Target, a DUF2251 domain-containing protein from Streptosporangiaceae: MIVRCVQITGPDGEPIDAYPGVHVGGQYVVLEVYSDAEVYYVRIIGDDDESPGTLWDPSMFETVDPRIPTCWTMTLEDGMLRAAPSSWHRVGFWNDYFDRAPQAVADFEEGKAATLAESTCL

Starting binder, a nanobody (VHH): EVQLVESGGGLVQPGRSLTLSCAASGFNFREFIMGWYRQAPGKQRELVAAILNGSTAYADSVKGRFTISRDNAKNSIYLQMNSLRPEDTALYYCAASHPANRSLTYWGQGTQVTVSS

The site combined target loops, including Thr9 to Asp12 and Ile16 to Pro20, with strands carrying Tyr41, Thr54, Leu55 and Trp56. It was largely hydrophobic, with acidic side chains at Asp12, Asp48 and Asp57. In the starting nanobody, CDR1 and CDR2 covered target Tyr19, Pro20 and Trp56, CDR3 lay against the strands, and framework residues Tyr37, Arg45 and Trp107 met target Pro11 and Asp12.

Numbering is sequential along each chain and follows no antibody scheme. All structures and binding outcomes here were computed, and none was measured. Each variant was made from the baseline, the best design up to that point.

Variant 1, L52I/A100S, was expected to be a much weaker binder than the starting design. Leu52 in CDR2 had rested on target Thr54 and Trp56. Ala100 in CDR3 had sat among target Tyr41, Leu55 and Trp56, with a backbone hydrogen bond to Leu55. Altered branching at 52 or a hydroxyl in the nonpolar surroundings of 100 may have spoiled the fit, but the variant had no reliable pose to inspect.

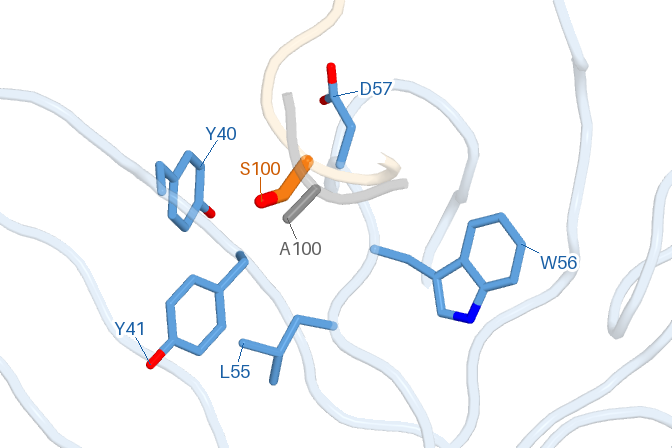
A100S overlaid on the baseline pose near target Tyr41, Leu55 and Trp56, with the old side chain in gray, the new one in orange and target residues in blue. Each close-up shows one of several predicted models, with close polar atoms joined by dashes; the description keeps to bonds found in a majority of the models.

Variant 2, L52I/S55N, was far less likely to bind, by the model. Ser55 in CDR2 had touched target Pro20 and Asp48 and hydrogen-bonded to the Gly21 backbone. Again the binder could not be placed with confidence. Suspicion fell on the shared L52I, since isoleucine branches closer to the backbone than leucine, although that substitution was never made alone.

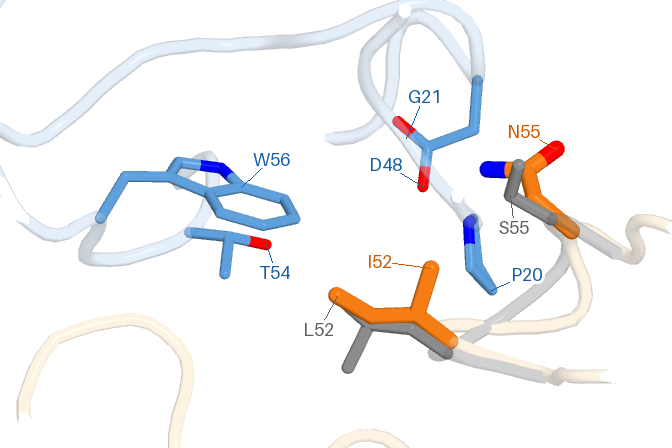
L52I/S55N on the baseline pose, beside target Pro20, Asp48, Thr54 and Trp56.

With I33G/N53Y, variant 3, the modelled interface deteriorated sharply. Ile33 in CDR1 had spanned target Tyr19, Pro20 and Trp56, whereas Asn53 in CDR2 only grazed target Asp48, Glu50 and Thr54. No dependable pose emerged. Removing a side chain that linked those rings seemed the likelier cause, though the bulky new tyrosine could have contributed.

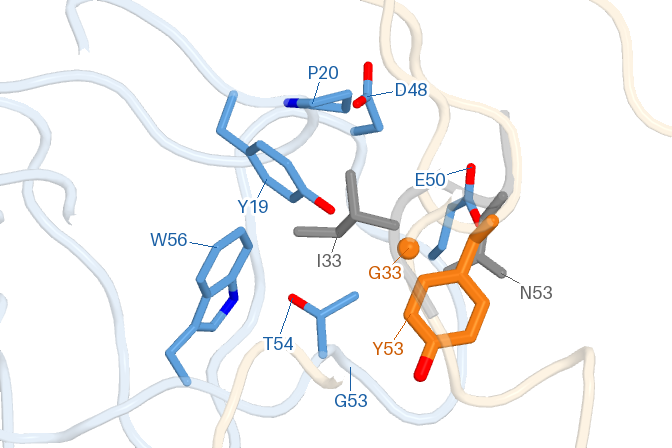
I33G/N53Y with target Tyr19, Pro20, Asp48, Glu50, Thr54 and Trp56.

Variant 4 carried I33M/T105L and was expected to be a far weaker binder. Methionine kept position 33 hydrophobic but offered a longer, more flexible chain to target Tyr19, Pro20 and Trp56. Leucine added bulk where Thr105 in CDR3 had met target Pro11. The binding geometry was uncertain, so the two effects could not be separated.

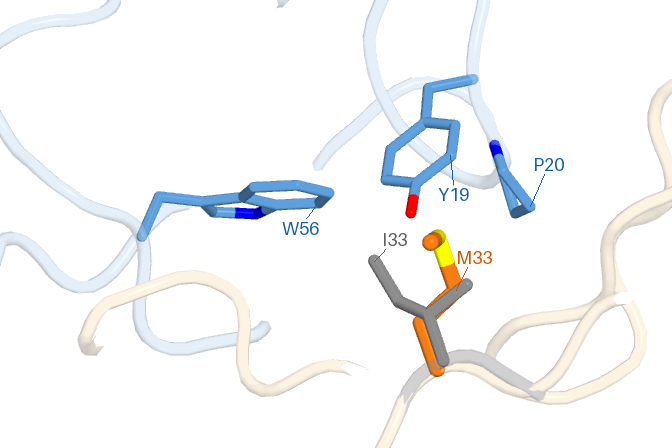
I33M on the baseline pose, among target Tyr19, Pro20 and Trp56.

Variant 5, N28I/A100P, was about as likely to bind as the baseline, by the model, and was not kept. Position 28 in CDR1 made no persistent target contact with either side chain. Proline has no backbone NH to donate, and Pro100 gave up alanine's hydrogen bond to target Leu55, now only brushing that residue. Binder Pro99 lost its packing on target Thr54 and its backbone bond to Asp57, and binder Arg102 lost its salt bridge to the same aspartate. The contacts did not explain why these losses cost so little.

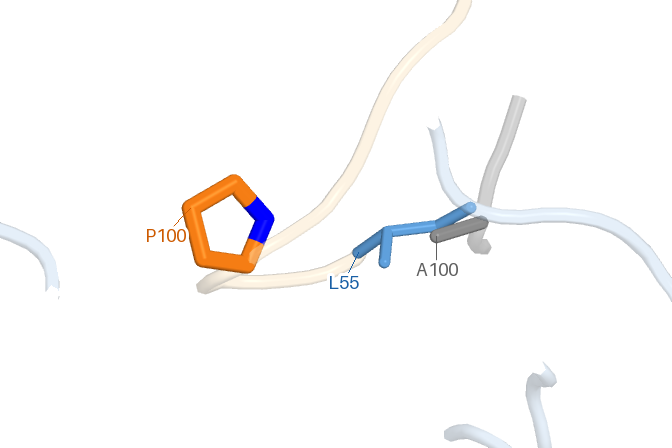
A100P beside target Leu55, with the baseline binder overlaid on the variant's pose.

Variant 6, I33F/S55K, was much less likely to bind, by the model. Lysine at 55 might in principle have paired with target Asp48, but there was no trustworthy pose to support that. Phenylalanine may have been too large for the space Ile33 filled between target Tyr19, Pro20 and Trp56, or lysine too long for the place of Ser55.

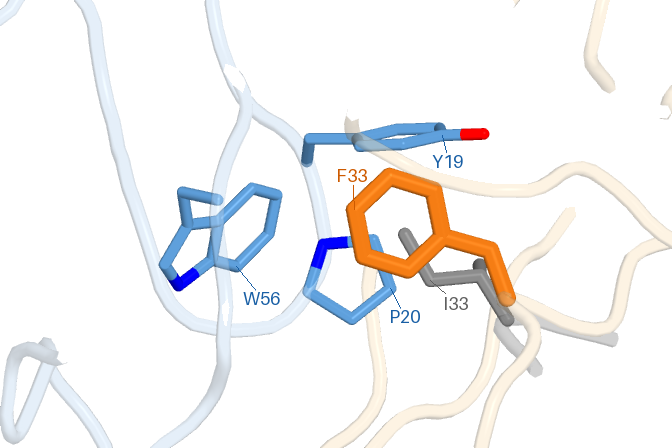
I33F on the baseline pose, with target Tyr19, Pro20 and Trp56.

In variant 7, G54A/S55T/A100V, the modelled interface deteriorated. In CDR2, Ala54 lost glycine's faint contact with target Asp48 and Glu50, while Thr55 kept target Pro20 but let go of Asp48 and the Gly21 backbone. Val100 still lay against target Tyr41 and Leu55, without the Trp56 contact or the backbone bond to Leu55, and binder Pro99 left target Thr54. Both binder loops seemed to sit less closely with these slightly larger residues.

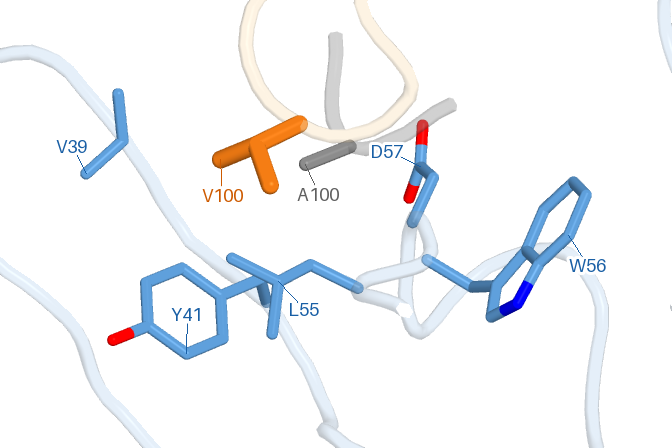
A100V with target Val39, Tyr41, Leu55 and Trp56.

Variant 8, I33T/L52G, was expected to be a weaker binder. Thr33 reached only target Tyr19, and Gly52 gave up the packing on target Thr54 and Trp56. Binder Pro99 also left Trp56, and its backbone bond moved from target Asp57 to Leu55. Binder Ala50 gained target Tyr19, but binder Asp60 came near the like charge of target Asp17. Uncovering the tryptophan ring was a plausible main cost.

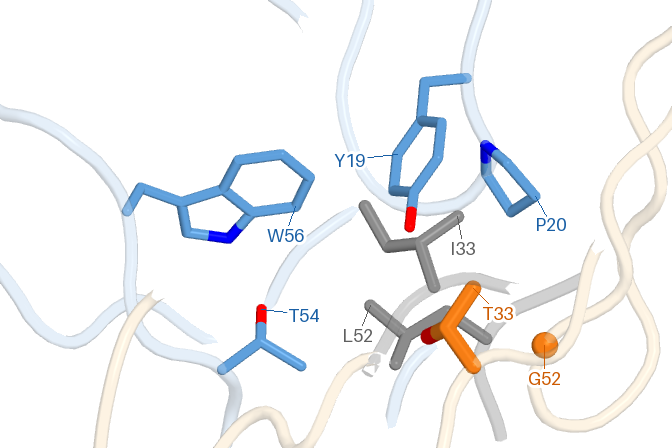
I33T/L52G facing target Tyr19, Pro20, Thr54 and Trp56.

L52V/S55N/A100R made variant 9 far less likely to bind, by the model. Valine shortened the side chain that had reached target Thr54 and Trp56, and asparagine enlarged the one beside target Pro20. Arginine put a long, charged chain where a methyl group had fitted against target Tyr41 and Leu55. Without a settled pose, any of these could have been responsible.

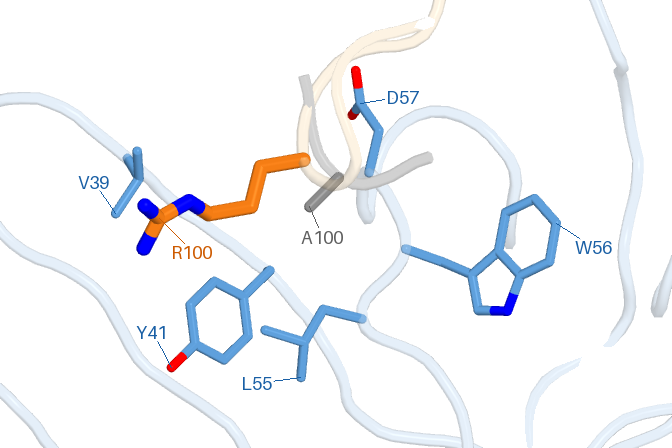
A100R on the baseline pose, near target Tyr41, Leu55, Trp56 and Asp57.

Variant 10, A50I/P99V, was expected to be a much weaker binder. Ala50 in CDR2 had touched target Pro20, possibly with little room for more than a methyl group. Pro99 had lain on target Thr54 and Trp56 and bonded through its backbone to Asp57, and valine would have removed the ring's restraint on CDR3. The model found no convincing placement, and the starting design remained the baseline.

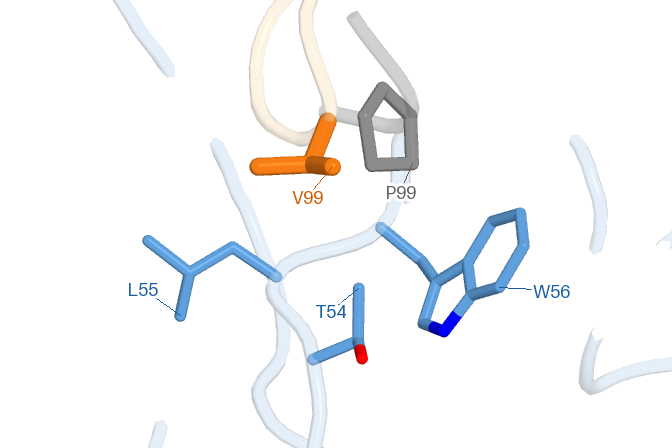
P99V on the baseline pose, against target Thr54, Leu55 and Trp56.

With S97D/A100P, variant 11, the modelled interface improved, and this became the baseline. Ser97 in CDR3 had scarcely reached target Tyr19, whereas Asp97 hydrogen-bonded to it and packed against Pro11. A carboxylate is a good acceptor for a tyrosine hydroxyl. Pro100 lay on target Tyr41 and Leu55, with a backbone bond to Tyr40 replacing the one to Leu55. Binder Leu47 and Ala50 also closed on target Tyr19, and binder Asn101 bonded to the backbone of target Glu38.

Binder Pro99 and Arg102 suffered the same losses as in variant 5. Since A100P had brought no gain there, the comparison pointed to Asp97, either alone or in cooperation with the proline.

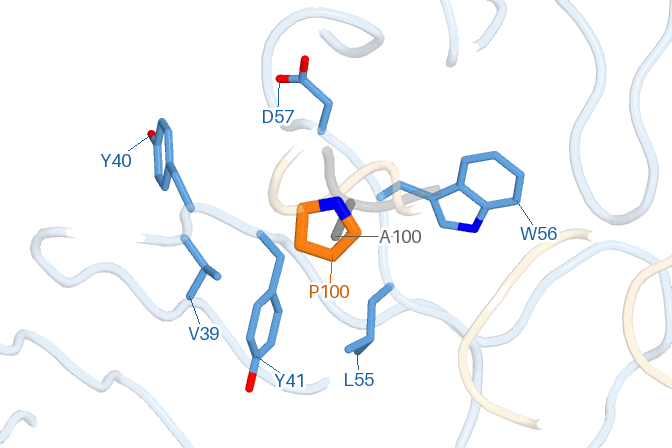
A100P with target Val39, Tyr40, Tyr41, Leu55 and Trp56.

Variant 12 added S55T/T105S and was expected to be a stronger binder, so both substitutions were carried forward. In the baseline, Ser55 had touched only target Pro20. Thr55 kept that contact and hydrogen-bonded to target Asp48. Ser105 stayed against target Pro11, while framework Trp107 gained a hydrogen bond to target Asp12, perhaps helped by its smaller neighbour. Thr55 had made no bond to Asp48 in variant 7, which suggested that its role depended on the rest of the binder.

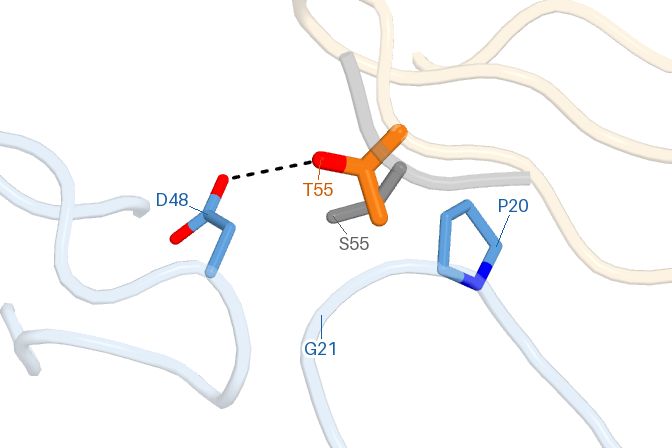
S55T beside target Pro20, Gly21 and Asp48.

Variant 13, R30I/T55N/H98Y, was more likely to bind, by the model, and replaced the baseline. Position 30 in CDR1 had no lasting target contact before or after, and Tyr98 in CDR3 skimmed target Val39 just as histidine had. Asn55 rested against target Asp48, without threonine's hydrogen bond or Pro20 contact. Binder Arg102 gained packing on target Gly10. These small shifts did not account for the improvement, but they showed that Asn55, also present in variants 2 and 9, was acceptable in this background.

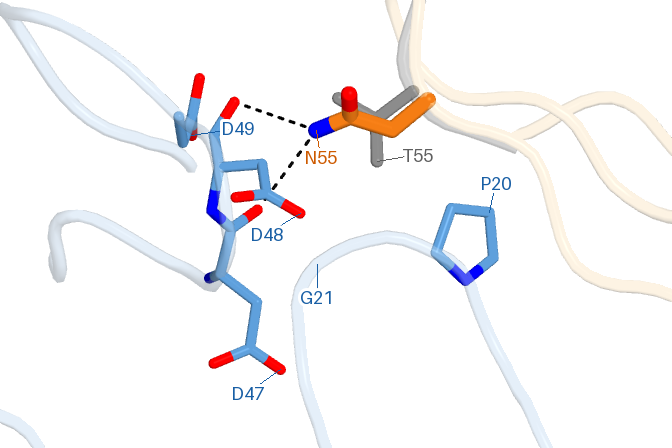
T55N with target Pro20, Gly21, Asp47, Asp48 and Asp49.

Variant 14, D97G/P100A, was expected to be a far weaker binder than this baseline. Glycine removed the side chain that had engaged target Pro11 and Tyr19. Alanine replaced a proline that by now lay on target Val39, Tyr41 and Leu55 and bonded to the Tyr40 backbone. Both substitutions would make CDR3 more flexible, and no reliable pose was obtained. Because Ala100 had been tolerated in the starting design, the glycine was the stronger suspect.

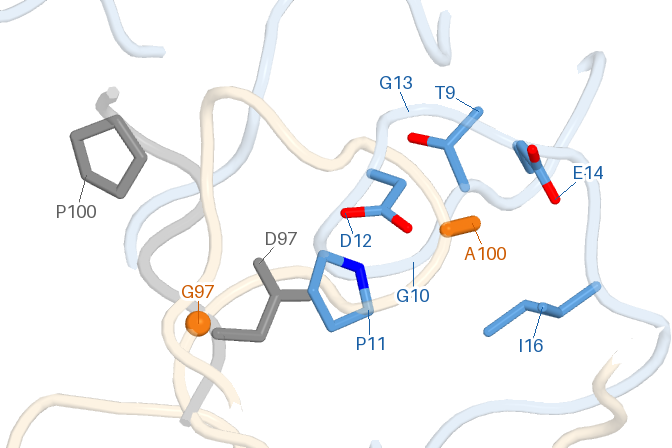
D97G/P100A on the baseline pose, with target Thr9 through Glu14 and Ile16.

In variant 15, I33Y/R102F, the modelled interface deteriorated greatly. Tyr33 kept isoleucine's partners and added a hydrogen bond to target Thr54, but binder Leu52 came off target Pro20 and Trp56, as though crowded out. Arg102 had hydrogen-bonded to target Thr9 and Gly10 and, in this baseline, again formed a salt bridge with Asp57. Phe102 lay along target Thr9 to Pro11 and reached Tyr19, yet its ring could replace none of those polar bonds. Binder Asp97 also lost target Pro11. The added aromatic packing apparently did not repay these losses.

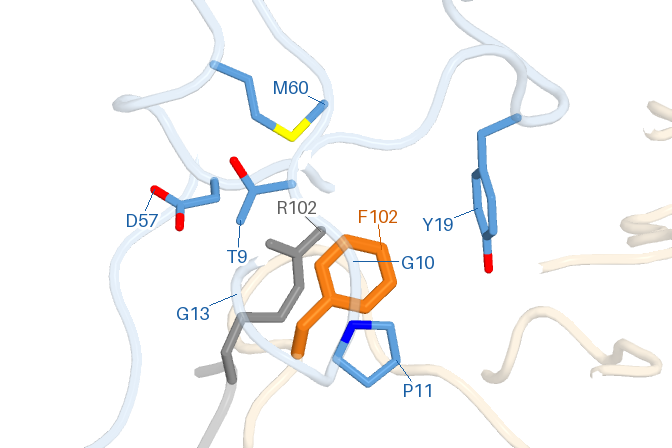
R102F among target Thr9, Gly10, Pro11, Tyr19 and Asp57.

Variant 16, T56V/D97E, was less likely to bind, by the model. Val56 in CDR2 lost threonine's marginal contact with target Pro20. Glu97 preserved the hydrogen bond to target Tyr19 but not the packing on Pro11. Binder Ala50 left target Tyr19, and Pro100 lost target Val39 and the Tyr40 backbone bond, although binder Arg45 and Asn55 made new contacts. Glutamate's extra methylene may have shifted CDR3, suggesting that length mattered at 97 even with the charge unchanged.

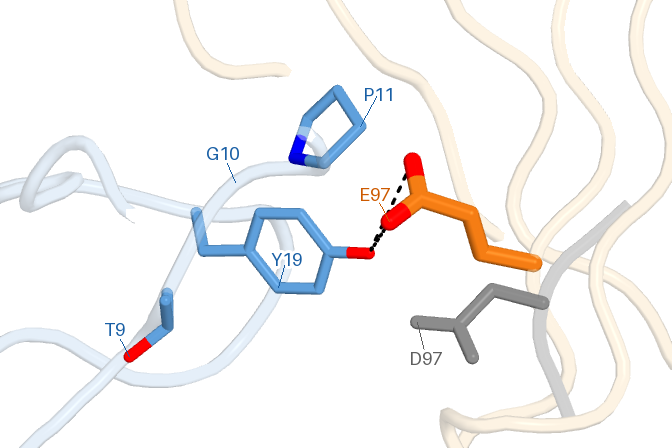
D97E beside target Thr9, Gly10, Pro11 and Tyr19.

Variant 17 combined I33L/N53V/T56H and was expected to be a much weaker binder. Asn53 and Thr56 had been peripheral, just reaching target Thr54 and Pro20 respectively, while Ile33 was central. The result hinted that even an isomer of isoleucine fitted poorly between target Tyr19, Pro20 and Trp56. With three substitutions and an unresolved pose, that remained an inference.

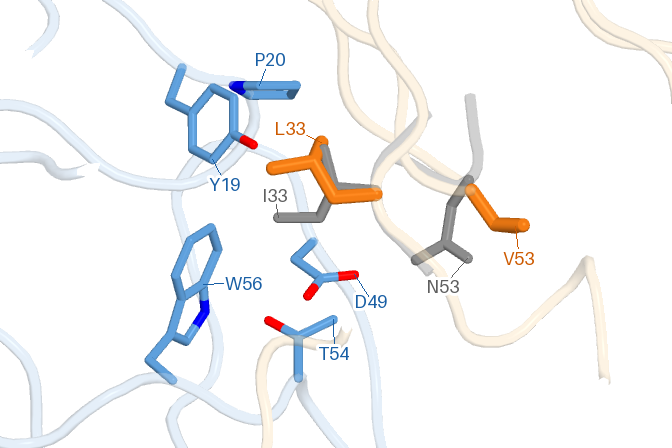
I33L/N53V on the baseline pose, near target Tyr19, Pro20, Thr54 and Trp56.

For A57F/P100F, variant 18, the modelled interface deteriorated severely. Phe57 in CDR2 touched target Ala18, Tyr19 and Pro20, all of which alanine had already reached. Phe100 added target Trp56, but its backbone bond switched from Tyr40 back to Leu55, and binder Asn101 lost its hold on target Glu38 and Val39. A new hydrogen bond from framework Tyr37 to target Tyr19 did not compensate. The larger rings may have moved the CDR3 tip from its preferred position.

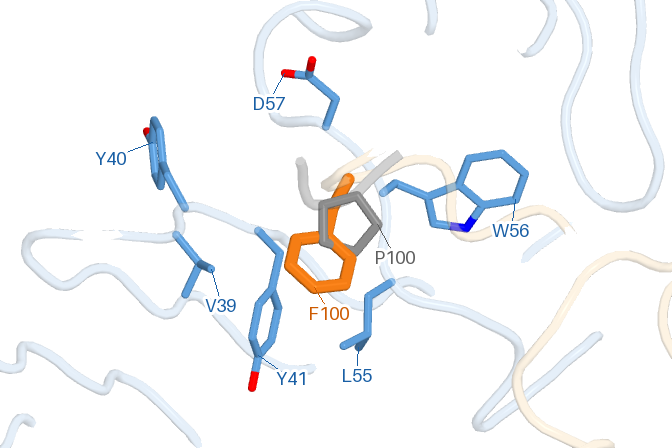
P100F with target Val39, Tyr40, Tyr41, Leu55 and Trp56.

Variant 19, Y98H/S105V, was far less likely to bind, by the model. His98 lost tyrosine's light touch on target Val39, and Val105 still met target Pro11. The larger changes lay between them in CDR3, where Pro100 separated from target Val39 and Asn101 no longer packed against target Glu38 or Val39. One or both substituted positions probably helped to shape the loop, despite their modest direct contacts.

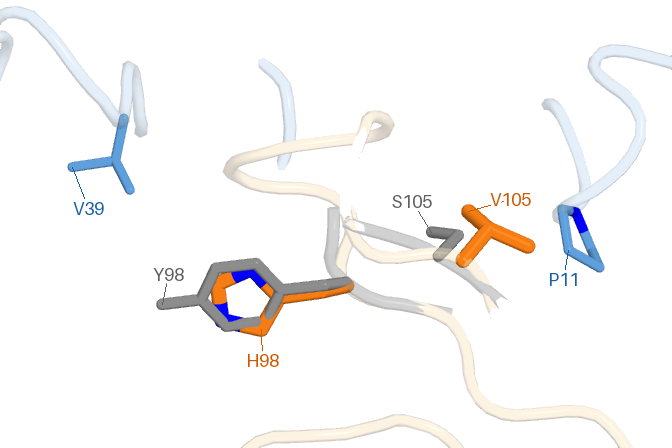
Y98H/S105V with target Pro11 and Val39.

The best design overall was variant 13, which carried R30I/S55N/S97D/H98Y/A100P/T105S relative to the start. It was expected to be a much stronger binder than the starting nanobody, and its interface was predicted with confidence.

Final sequence: EVQLVESGGGLVQPGRSLTLSCAASGFNFIEFIMGWYRQAPGKQRELVAAILNGNTAYADSVKGRFTISRDNAKNSIYLQMNSLRPEDTALYYCAADYPPNRSLSYWGQGTQVTVSS

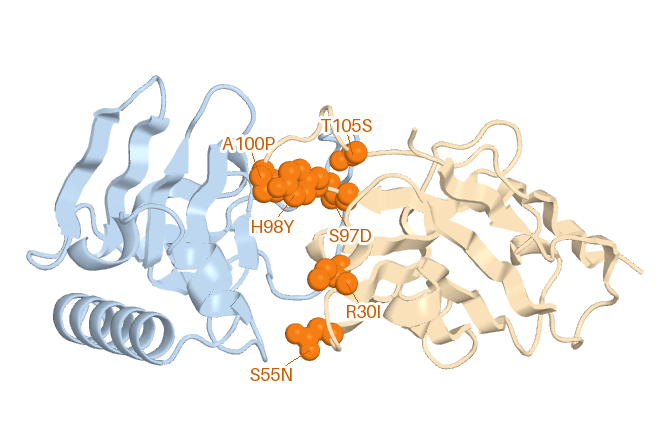
The whole final complex, with the target in pale blue, the binder in pale orange and the side chains that differ from the start as orange spheres.

The predictions favored a binder that covered target Tyr19, Pro20 and Trp56 with closely fitting aliphatic side chains: Ile33 and Leu52, flanked by the small Ala50 and Ala57 and by Pro99. In CDR3 they favored a short hydrogen-bond acceptor, Asp97, for target Tyr19, together with a rigid Pro100 against the strand at target Tyr40 and Tyr41. Binder Asn101 supplied a polar link to target Glu38, and Arg102 provided donors and positive charge for target Thr9, Gly10 and Asp57. Framework Tyr37, Arg45 and Trp107, with a small Ser105, enclosed target Pro11 and Asp12. A modest polar residue at binder position 55 suited the edge near target Asp48, while the individual value of binder Ile30 and Tyr98 remained unresolved.

The predictions disfavored variants that reshaped binder position 33 or 52, enlarged 50 or 57, removed or lengthened the side chain at 97, put a bulky residue at 100, or traded Arg102 for a hydrophobic ring. Each of these changes came with other substitutions, so the warnings were firmest where they recurred, above all at Ile33 and Leu52.